Side-chain changes in a nanobody against a ferredoxin-type protein

The target is a 4Fe-4S ferredoxin-type domain-containing protein, with this sequence: MSEHREYPFPEIDPDICKGCRLCVAACPTDVLVISPKLNSKGFHYSEYVGQGCIGCGNCFYVCPEPSAVTVYLKGYVPEEEVS

The binder is a nanobody, which starts as: EVQLVESGGGLVQAGGSLRLSCAASGFSGYILVIYWYRQAPGKQRVVVASIFIYGPIYYSNSVKGRFTISRDNAKNTVYLQMNSLKPEDTAVYYCAALIIDYDYYYYDYYWGQGTQVTVSS

Folding the sequences together gives this model.
């Protein structure tokens, strides 16, 4: 899903990520997984499941690759669950 | 043999305060992130606070403004100061940490055994 519906959320650049899995381990809500796909350098990169991020930023801070992870914290109200 | 040892739990009256401690040992490296979780009777374990080694602090909405997480780098210890306690804060509180260990060139997630906090009305 390239579209997101709510803040906060992480974004991982698949071409920078080297698959160290630190961000997966650091996420307290378990919203990051390792893709079964490989990037051009042969790494299974990290990706967001699309929901549940709490904005703690831990994935950004643990990542050893500059610019691989961005956490967007702009405050949109969650729109997906109006019920 | 990484160990996380919680302390500071107990019985306290509503409106009171407790300070939980989590002391980490048995690693050759550093703690990237430390977390406090709690599990109330019959409920799932949920994160209530986290502190990254040099990044932001997170609090859940249920404890924001009442609980404060902090760390003492010299002692490898993380604290949870719990003020204005309510009966709904009754739970087993768990320390958890993502620790890099240089001796084994890996990282892992470690759990303490938990400390009981009981808030009576």
């Amino acid at each position: 899903m390239s579209e997101h519906r709510e803040y906060p959320f992480p974004e991982i650049d698949p071409d920078i990520c080297k698959g160290c899995r630190l961000c997966v381990a650091a996420c307290p809500t378990d919203v990051l997984v390792i893709s079964p796909k490989l990037n051009s350098k042969g790494f299974h990169y990290s990706e967001y499941v699309g929901q549940g991020c709490i904005g703690c930023g831990n994935c950004f801070y643990v990542c050893p690759e500059p610019s691989a992870v961005t956490v967007y914290l702009k405050g949109y109200v969650p729109e997906e669950e109006v019920s | 043999e990484v160990q996380l040892v919680e302390s500071g739990g107990g019985l306290v009256q509503a409106g009171g305060s407790l300070r939980l401690s989590c002391a980490a040992s048995g690693f050759s490296g550093y703690i990237l992130v430390i977390y406090w979780y709690r599990q109330a009777p019959g409920k799932q374990r949920v994160v209530v606070a986290s502190i990254f080694i040099y990044g932001p602090i997170y609090y859940s909405n249920s404890v924001k403004g009442r609980f404060t997480i902090s760390r003492d780098n010299a002692k490898n210890t993380v604290y949870l100061q719990m003020n204005s306690l309510k009966p709904e804060d009754t739970a087993v509180y768990y320390c958890a940490a993502l620790i890099i260990d240089y001796d084994y060139y890996y990282y892992d997630y470690y759990w303490g055994q938990g400390t009981q906090v009981t808030v009576s009305s």

The site on the target includes Leu22, Ala25, Ala26, Asn58, Tyr61 and Val62 in helices, and Cys20, Arg21, Cys27, Pro28, Ile54 and Cys56 in loops. Numbering runs sequentially along each chain and follows no antibody scheme. Every structure and outcome here reflects how a predictive model sees the interface, and none is a laboratory measurement.

Each round makes one change to the current lead, the best design so far, and is judged against it. The starting design is the first lead.

Q: In round 1, binder Tyr109 in CDR3 changes to Lys. What happens?

A: Predicted binding is improved, and this variant becomes the current lead. The tyrosine only grazes target Ala25, while the lysine lightly brushes target Ala25, Cys27 and Pro28. Binder Tyr35 also gains packing against target Ala26. Since the lysine's own contacts are so light, part of the benefit may come from a better fit nearby.

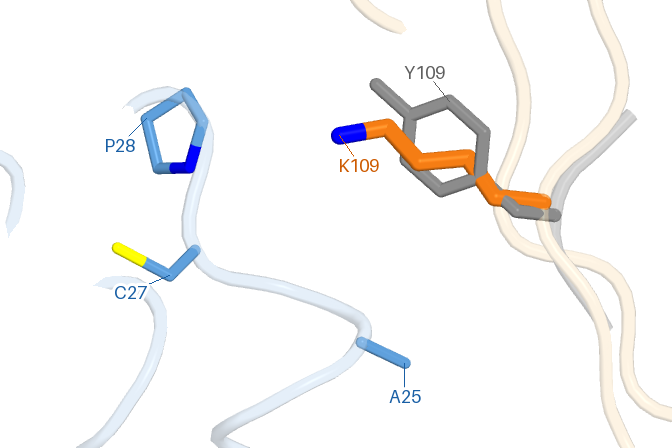
Binder Tyr109 to Lys beside target Ala25, Cys27 and Pro28, with the old side chain gray, the new one orange and target residues blue. Only one of the repeated predictions is pictured each time, with dashes for its possible hydrogen bonds; the text goes by what most predictions agree on, which may be fewer bonds.

Q: Round 2 changes binder Phe52 to Asp in CDR2. How does the complex respond?

A: The change is predicted to destabilize it severely and is dropped. The phenyl ring lies against target Asn58, Tyr61 and Val62, but with aspartate the binder cannot be placed reliably. Burying a negative charge beside largely nonpolar side chains is a plausible cost.

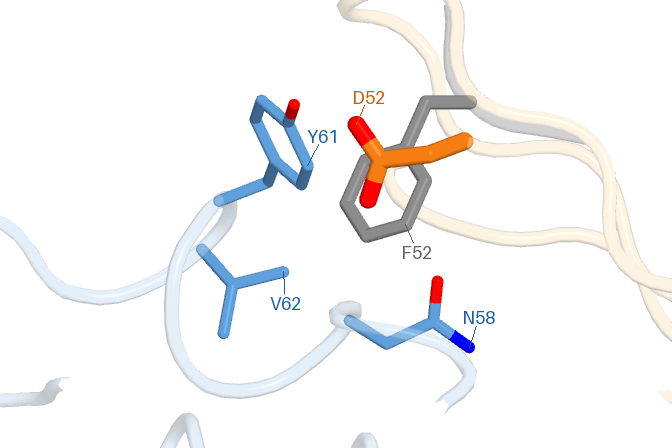
Binder Phe52 to Asp, with target Asn58, Tyr61 and Val62.

Q: What follows from binder Leu32 to Trp, in CDR1, in round 3?

A: Predicted binding is essentially unchanged, and Leu32 stays. Either side chain rests on target Val62, so the much larger indole appears to find no additional partner.

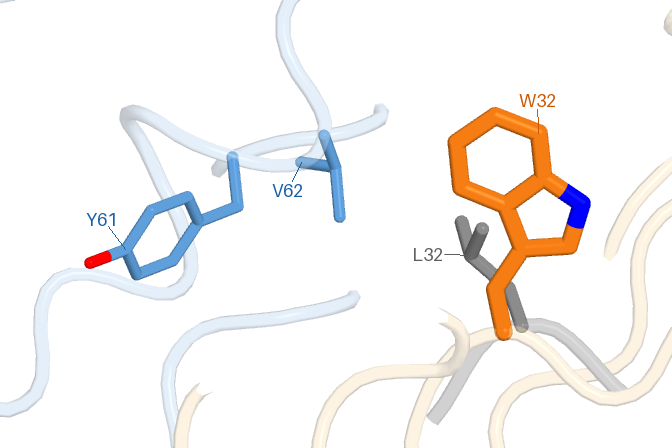
Binder Leu32 to Trp near target Tyr61 and Val62.

Q: Round 4 changes binder Phe52 to Met. How does it fare?

A: It is predicted to be harmless, with no gain, so the lead keeps Phe52. Methionine still packs against target Asn58 and Tyr61, although it gives up Val62. A flexible, uncharged chain seems able to stand in for the ring.

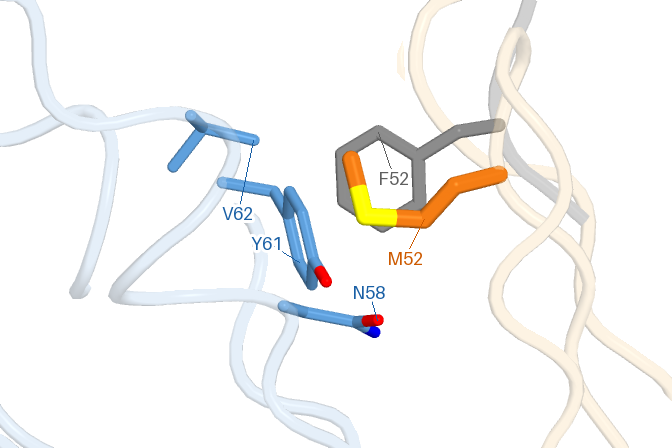
Binder Phe52 to Met, with target Asn58, Tyr61 and Val62.

Q: In round 5, binder Tyr58 in CDR2 becomes Leu. What is the effect?

A: Predicted affinity is lower, and Tyr58 is retained. Both residues pack against target Ile54 and Cys56, so the partners alone do not explain the loss. A broad, flat ring may cover this loop better than a branched chain.

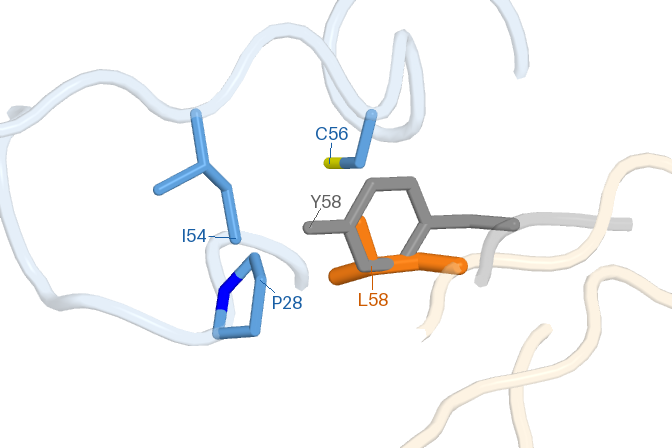
Binder Tyr58 to Leu beside target Pro28, Ile54 and Cys56.

Q: Round 6 changes binder Tyr107 to Met in CDR3. What results?

A: Predicted binding is about the same, and the lead stands. Tyrosine hydrogen-bonds to the backbone of target Cys20, Arg21 and Leu22 and packs against Arg21, Leu22 and Ala25. Methionine keeps only the packing, and binder Tyr35 no longer packs against target Ala26. The hydrogen bonds may be worth little overall, since polar groups must shed water to form them.

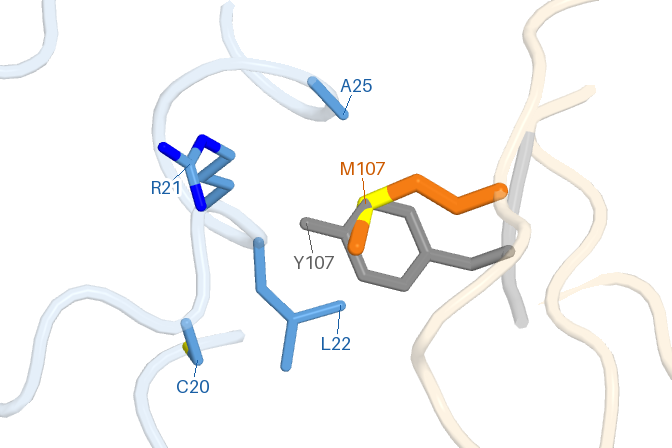
Binder Tyr107 to Met, with target Cys20, Arg21, Leu22 and Ala25.

Q: What does binder Ser50 to Glu, in CDR2, do in round 7?

A: It is predicted to impair binding greatly and is discarded. Serine sits just within reach of target Asn58, whereas the glutamate variant yields no dependable arrangement of the complex. The space is probably poorly suited to a longer, charged side chain.

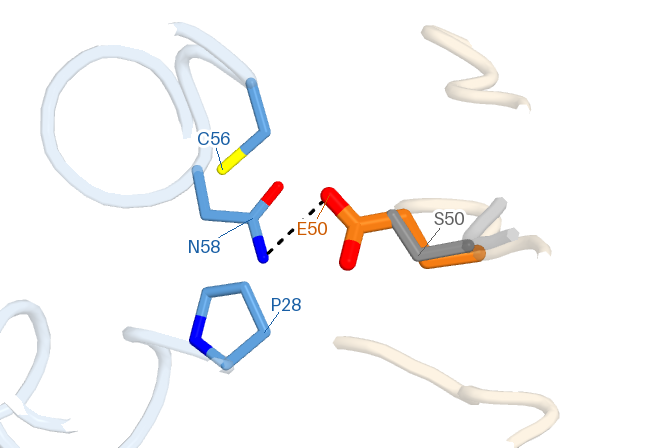
Binder Ser50 to Glu near target Pro28, Cys56 and Asn58.

Q: Round 8 changes binder Tyr35 to Asp in CDR1. How does this compare with the current lead?

A: Predicted affinity is roughly level, and Tyr35 stays. Tyrosine hydrogen-bonds to the backbone of target Ala26 and packs against Ala26 and Pro28, while aspartate only skims target Pro28 and Asn58. Binder Val33 gains packing against target Asn58, which may offset the loss in this design.

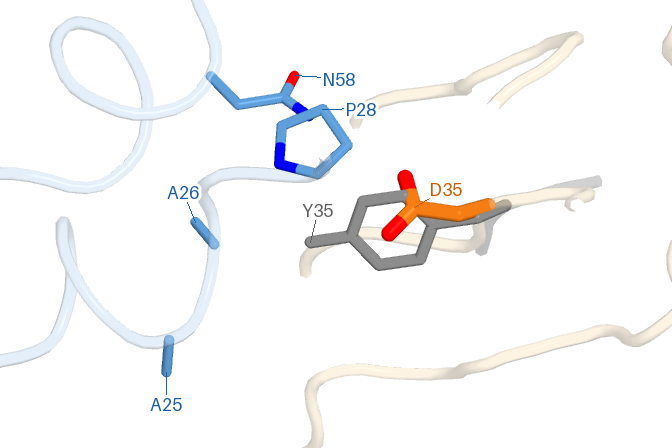
Binder Tyr35 to Asp, with target Ala25, Ala26, Pro28 and Asn58.

Q: In round 9, the change is binder Tyr107 to Ile. What happens?

A: Predicted binding is effectively unchanged, so the change is not kept. Isoleucine loses the tyrosine's backbone hydrogen bonds and packs only against target Leu22. Elsewhere, binder Lys109 gains a hydrogen bond to the backbone of target Cys27, and binder Tyr35 loses its packing against target Ala26. These shifts may roughly cancel.

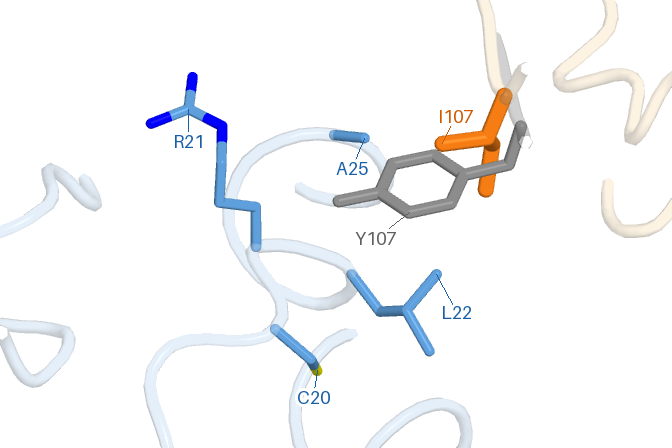
Binder Tyr107 to Ile beside target Cys20, Arg21, Leu22 and Ala25.

Q: Round 10 changes binder Pro56 to Ile in CDR2. What is the outcome?

A: The change is predicted to be harmful, and Pro56 remains. Both side chains lean on target Tyr61, so the contacts leave the result unexplained. Isoleucine branches close to the backbone, which might fit this loop awkwardly.

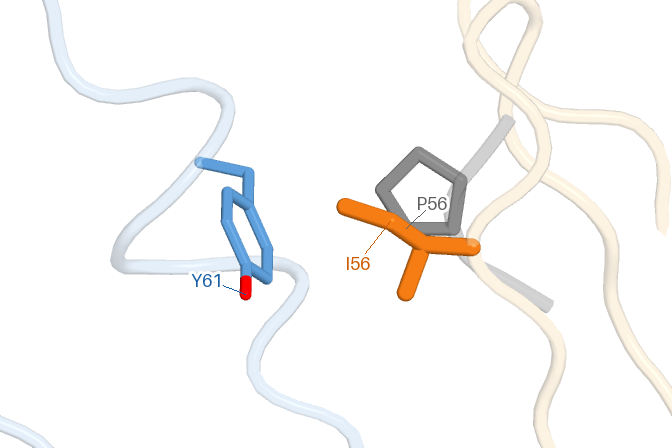
Binder Pro56 to Ile next to target Tyr61.

Q: How does binder Tyr107 to Phe fare in round 11?

A: It is predicted to stabilize the complex, and Phe107 joins Lys109 in the current lead. Removing the hydroxyl removes the backbone hydrogen bonds, but the ring still packs against target Arg21, Leu22 and Ala25. This suggests that the patch rewards a nonpolar ring, and that burying the hydroxyl costs more than its bonds return.

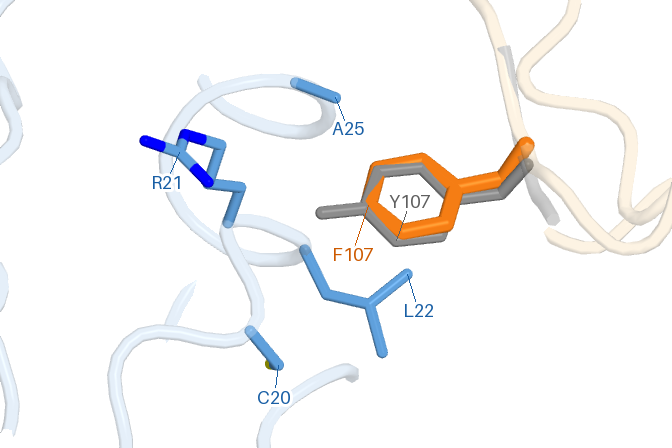
Binder Tyr107 to Phe, with target Cys20, Arg21, Leu22 and Ala25.

Q: Round 12 changes binder Ile34 to Met in CDR1. What follows?

A: The swap is predicted to be neutral, and Ile34 stays. Neither residue makes lasting contact with the target, so exchanging one hydrophobic chain for another probably leaves the binding surface much as it is.

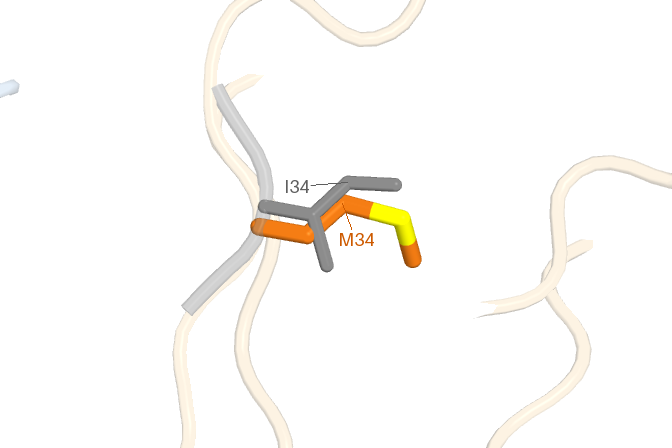
Binder Ile34 to Met, with no target residue near enough to draw.

Q: In round 13, binder Phe107 becomes Leu. What is the effect?

A: Predicted binding is reduced, and the lead keeps Phe107. Leucine holds on to target Leu22 and Ala25 but loses Arg21. New hydrogen bonds, from binder Ser50 to target Asn58 and from binder Lys109 to the backbone of target Cys27, apparently do not compensate. Since methionine and isoleucine only match tyrosine, the advantage of phenylalanine seems to involve shape as well as hydrophobicity.

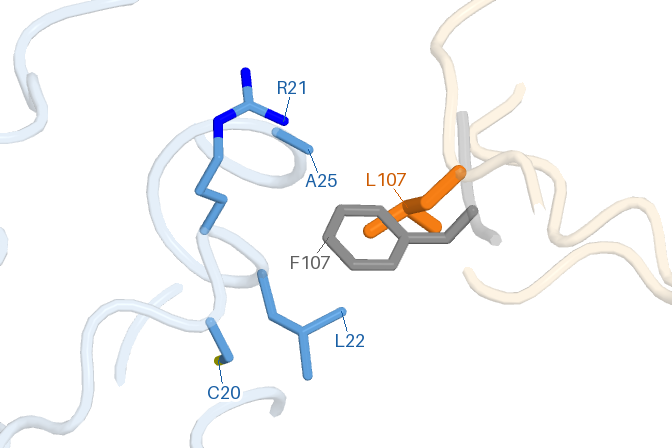
Binder Phe107 to Leu near target Cys20, Arg21, Leu22 and Ala25.

Q: Round 14 changes binder Tyr30 to Ser in CDR1. What results?

A: Predicted affinity is higher, and Ser30 is carried forward with Phe107 and Lys109. Neither tyrosine nor serine touches the target consistently here, so the effect is presumably indirect, perhaps through loop shape. At target Asn58, binder Ser50 gains a hydrogen bond while binder Phe52 loses its packing. That bond also appears in round 13, so it does not guarantee a gain.

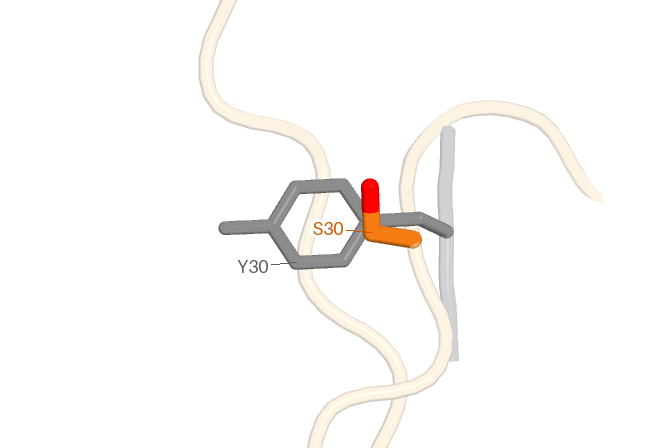
Binder Tyr30 to Ser, with no target residue close enough to show.

Q: Round 15 applies binder Tyr35 to Asp to this lead. How does it fare?

A: Predicted binding is greatly reduced, and Tyr35 is retained. As in round 8, the hydrogen bond to target Ala26 and the packing against Ala26 and Pro28 give way to glancing contact with Pro28 and Asn58. This time binder Val33 gains no contact in return, which may be part of the difference. A change tolerated in one design can be costly in a close relative.

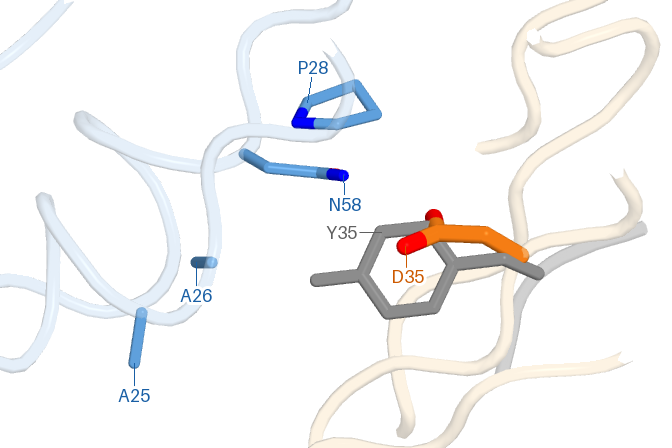
Binder Tyr35 to Asp beside target Ala25, Ala26, Pro28 and Asn58.

Q: What does binder Ser50 to Gly do in round 16?

A: It is predicted to destabilize the complex sharply, so Ser50 stays. Serine hydrogen-bonds to target Asn58, whereas glycine makes no persistent contact and may also loosen the backbone. Taken with the glutamate result, this points to a position suited to a small polar side chain.

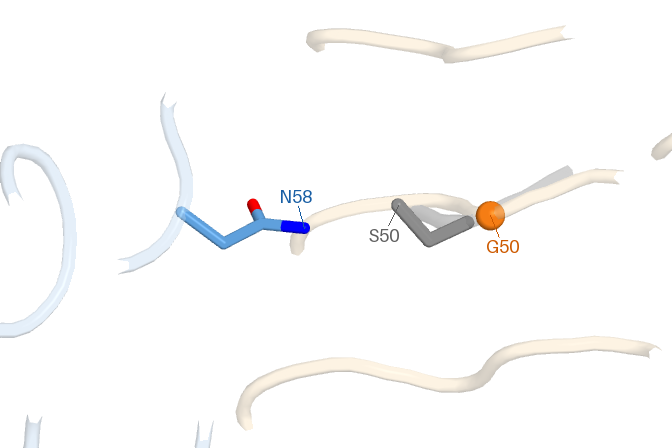
Binder Ser50 to Gly next to target Asn58.

Q: Round 17 changes binder Phe52 to Asn. What happens?

A: Predicted affinity holds about steady, and the lead keeps Phe52. The ring packs against target Tyr61 and Val62; asparagine keeps Tyr61, loses Val62 and hydrogen-bonds to target Asn58. Binder Tyr54 also comes to rest on target Tyr61. Asparagine is close to aspartate in size, which supports charge as the problem in round 2, although the leads differ.

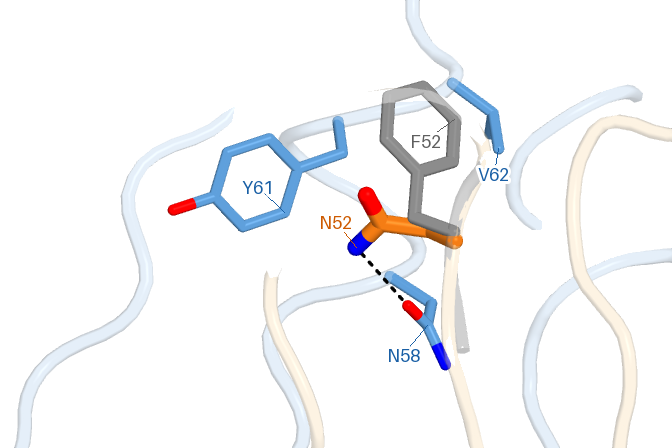
Binder Phe52 to Asn, with target Asn58, Tyr61 and Val62.

Q: In round 18, binder Pro56 becomes Met. What is the outcome?

A: The change is predicted to be harmless but no better, and it is not adopted. Methionine, like proline, packs against target Tyr61. Proline's rigid ring therefore seems dispensable, and an unbranched chain may adapt where isoleucine cannot.

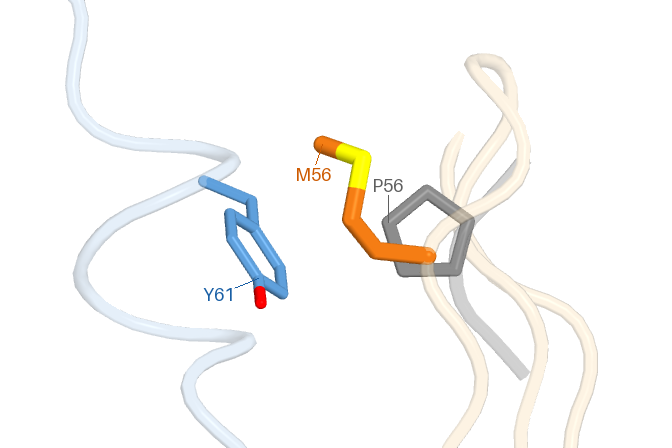
Binder Pro56 to Met beside target Tyr61.

Q: Round 19 applies binder Tyr58 to Leu to the current lead. How does the complex respond?

A: Predicted affinity is far lower, and Tyr58 stays. Tyrosine covers target Ile54 and Cys56, but leucine now reaches only Cys56. Binder Ser50 also loses its hydrogen bond to target Asn58, while binder Tyr104 gains packing against target Leu22. The lost contacts may explain why the penalty exceeds that of round 5.

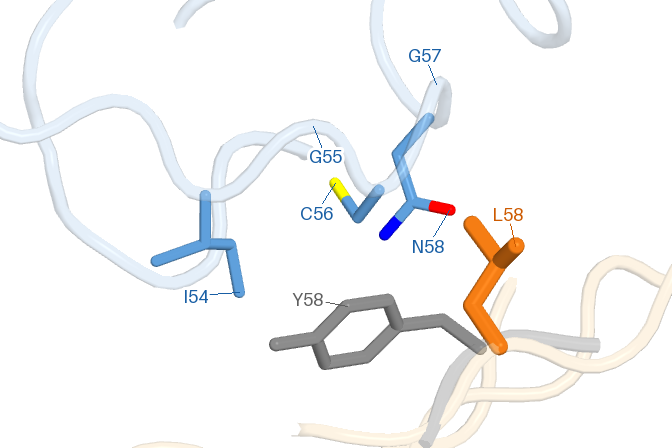
Binder Tyr58 to Leu, with target Ile54, Gly55, Cys56, Gly57 and Asn58.

The best design overall is the lead from round 14: EVQLVESGGGLVQAGGSLRLSCAASGFSGSILVIYWYRQAPGKQRVVVASIFIYGPIYYSNSVKGRFTISRDNAKNTVYLQMNSLKPEDTAVYYCAALIIDYDYYYFDKYWGQGTQVTVSS

It combines Tyr30 to Ser, Tyr107 to Phe and Tyr109 to Lys. Its predicted binding is much improved over the starting design, and its interface is modelled with moderate confidence.

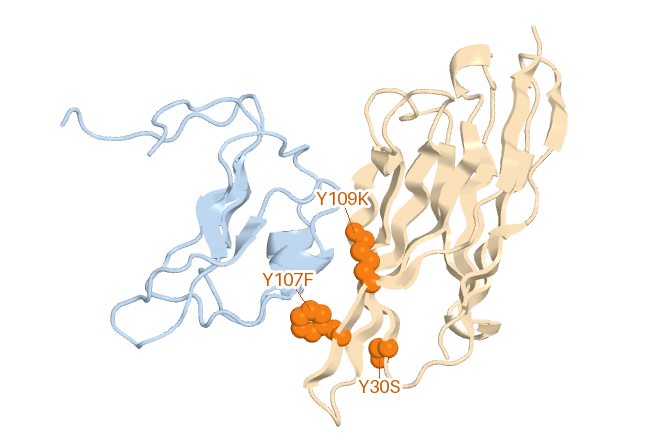
The whole final complex, with the target pale blue, the binder pale orange and the side chains that differ from the start as orange spheres.

Against this target, the predictions favor aromatic side chains on three patches. Binder Phe107 covers target Cys20, Arg21, Leu22 and Ala25, where a ring without a hydroxyl does best among the residues tried. Binder Tyr58 covers target Ile54 and Cys56. Binder Tyr35 lies against target Ala26 and Pro28 and hydrogen-bonds to the Ala26 backbone. Alongside these, the predictions favor a small polar residue at binder position 50, where serine bonds to target Asn58.

Other modelled contacts surround these, though no round tests them. Binder framework residues Tyr37 and Val47 meet target Pro28, binder Val33 meets target Asn58, binder Leu98 meets target Ala25 and Ala26, and binder Ile100 meets target Leu22.

Near target Tyr61 there is more latitude: binder position 52 accepts the uncharged Phe, Met or Asn, and position 56 accepts Pro or Met. The predictions also prefer binder Ser30 and Lys109 to tyrosines, despite little or no direct contact. On the binder, they argue against acidic residues at 50 and 52, glycine at 50, isoleucine at 56, leucine in place of Tyr58 or Phe107 and, in the best design, aspartate at 35.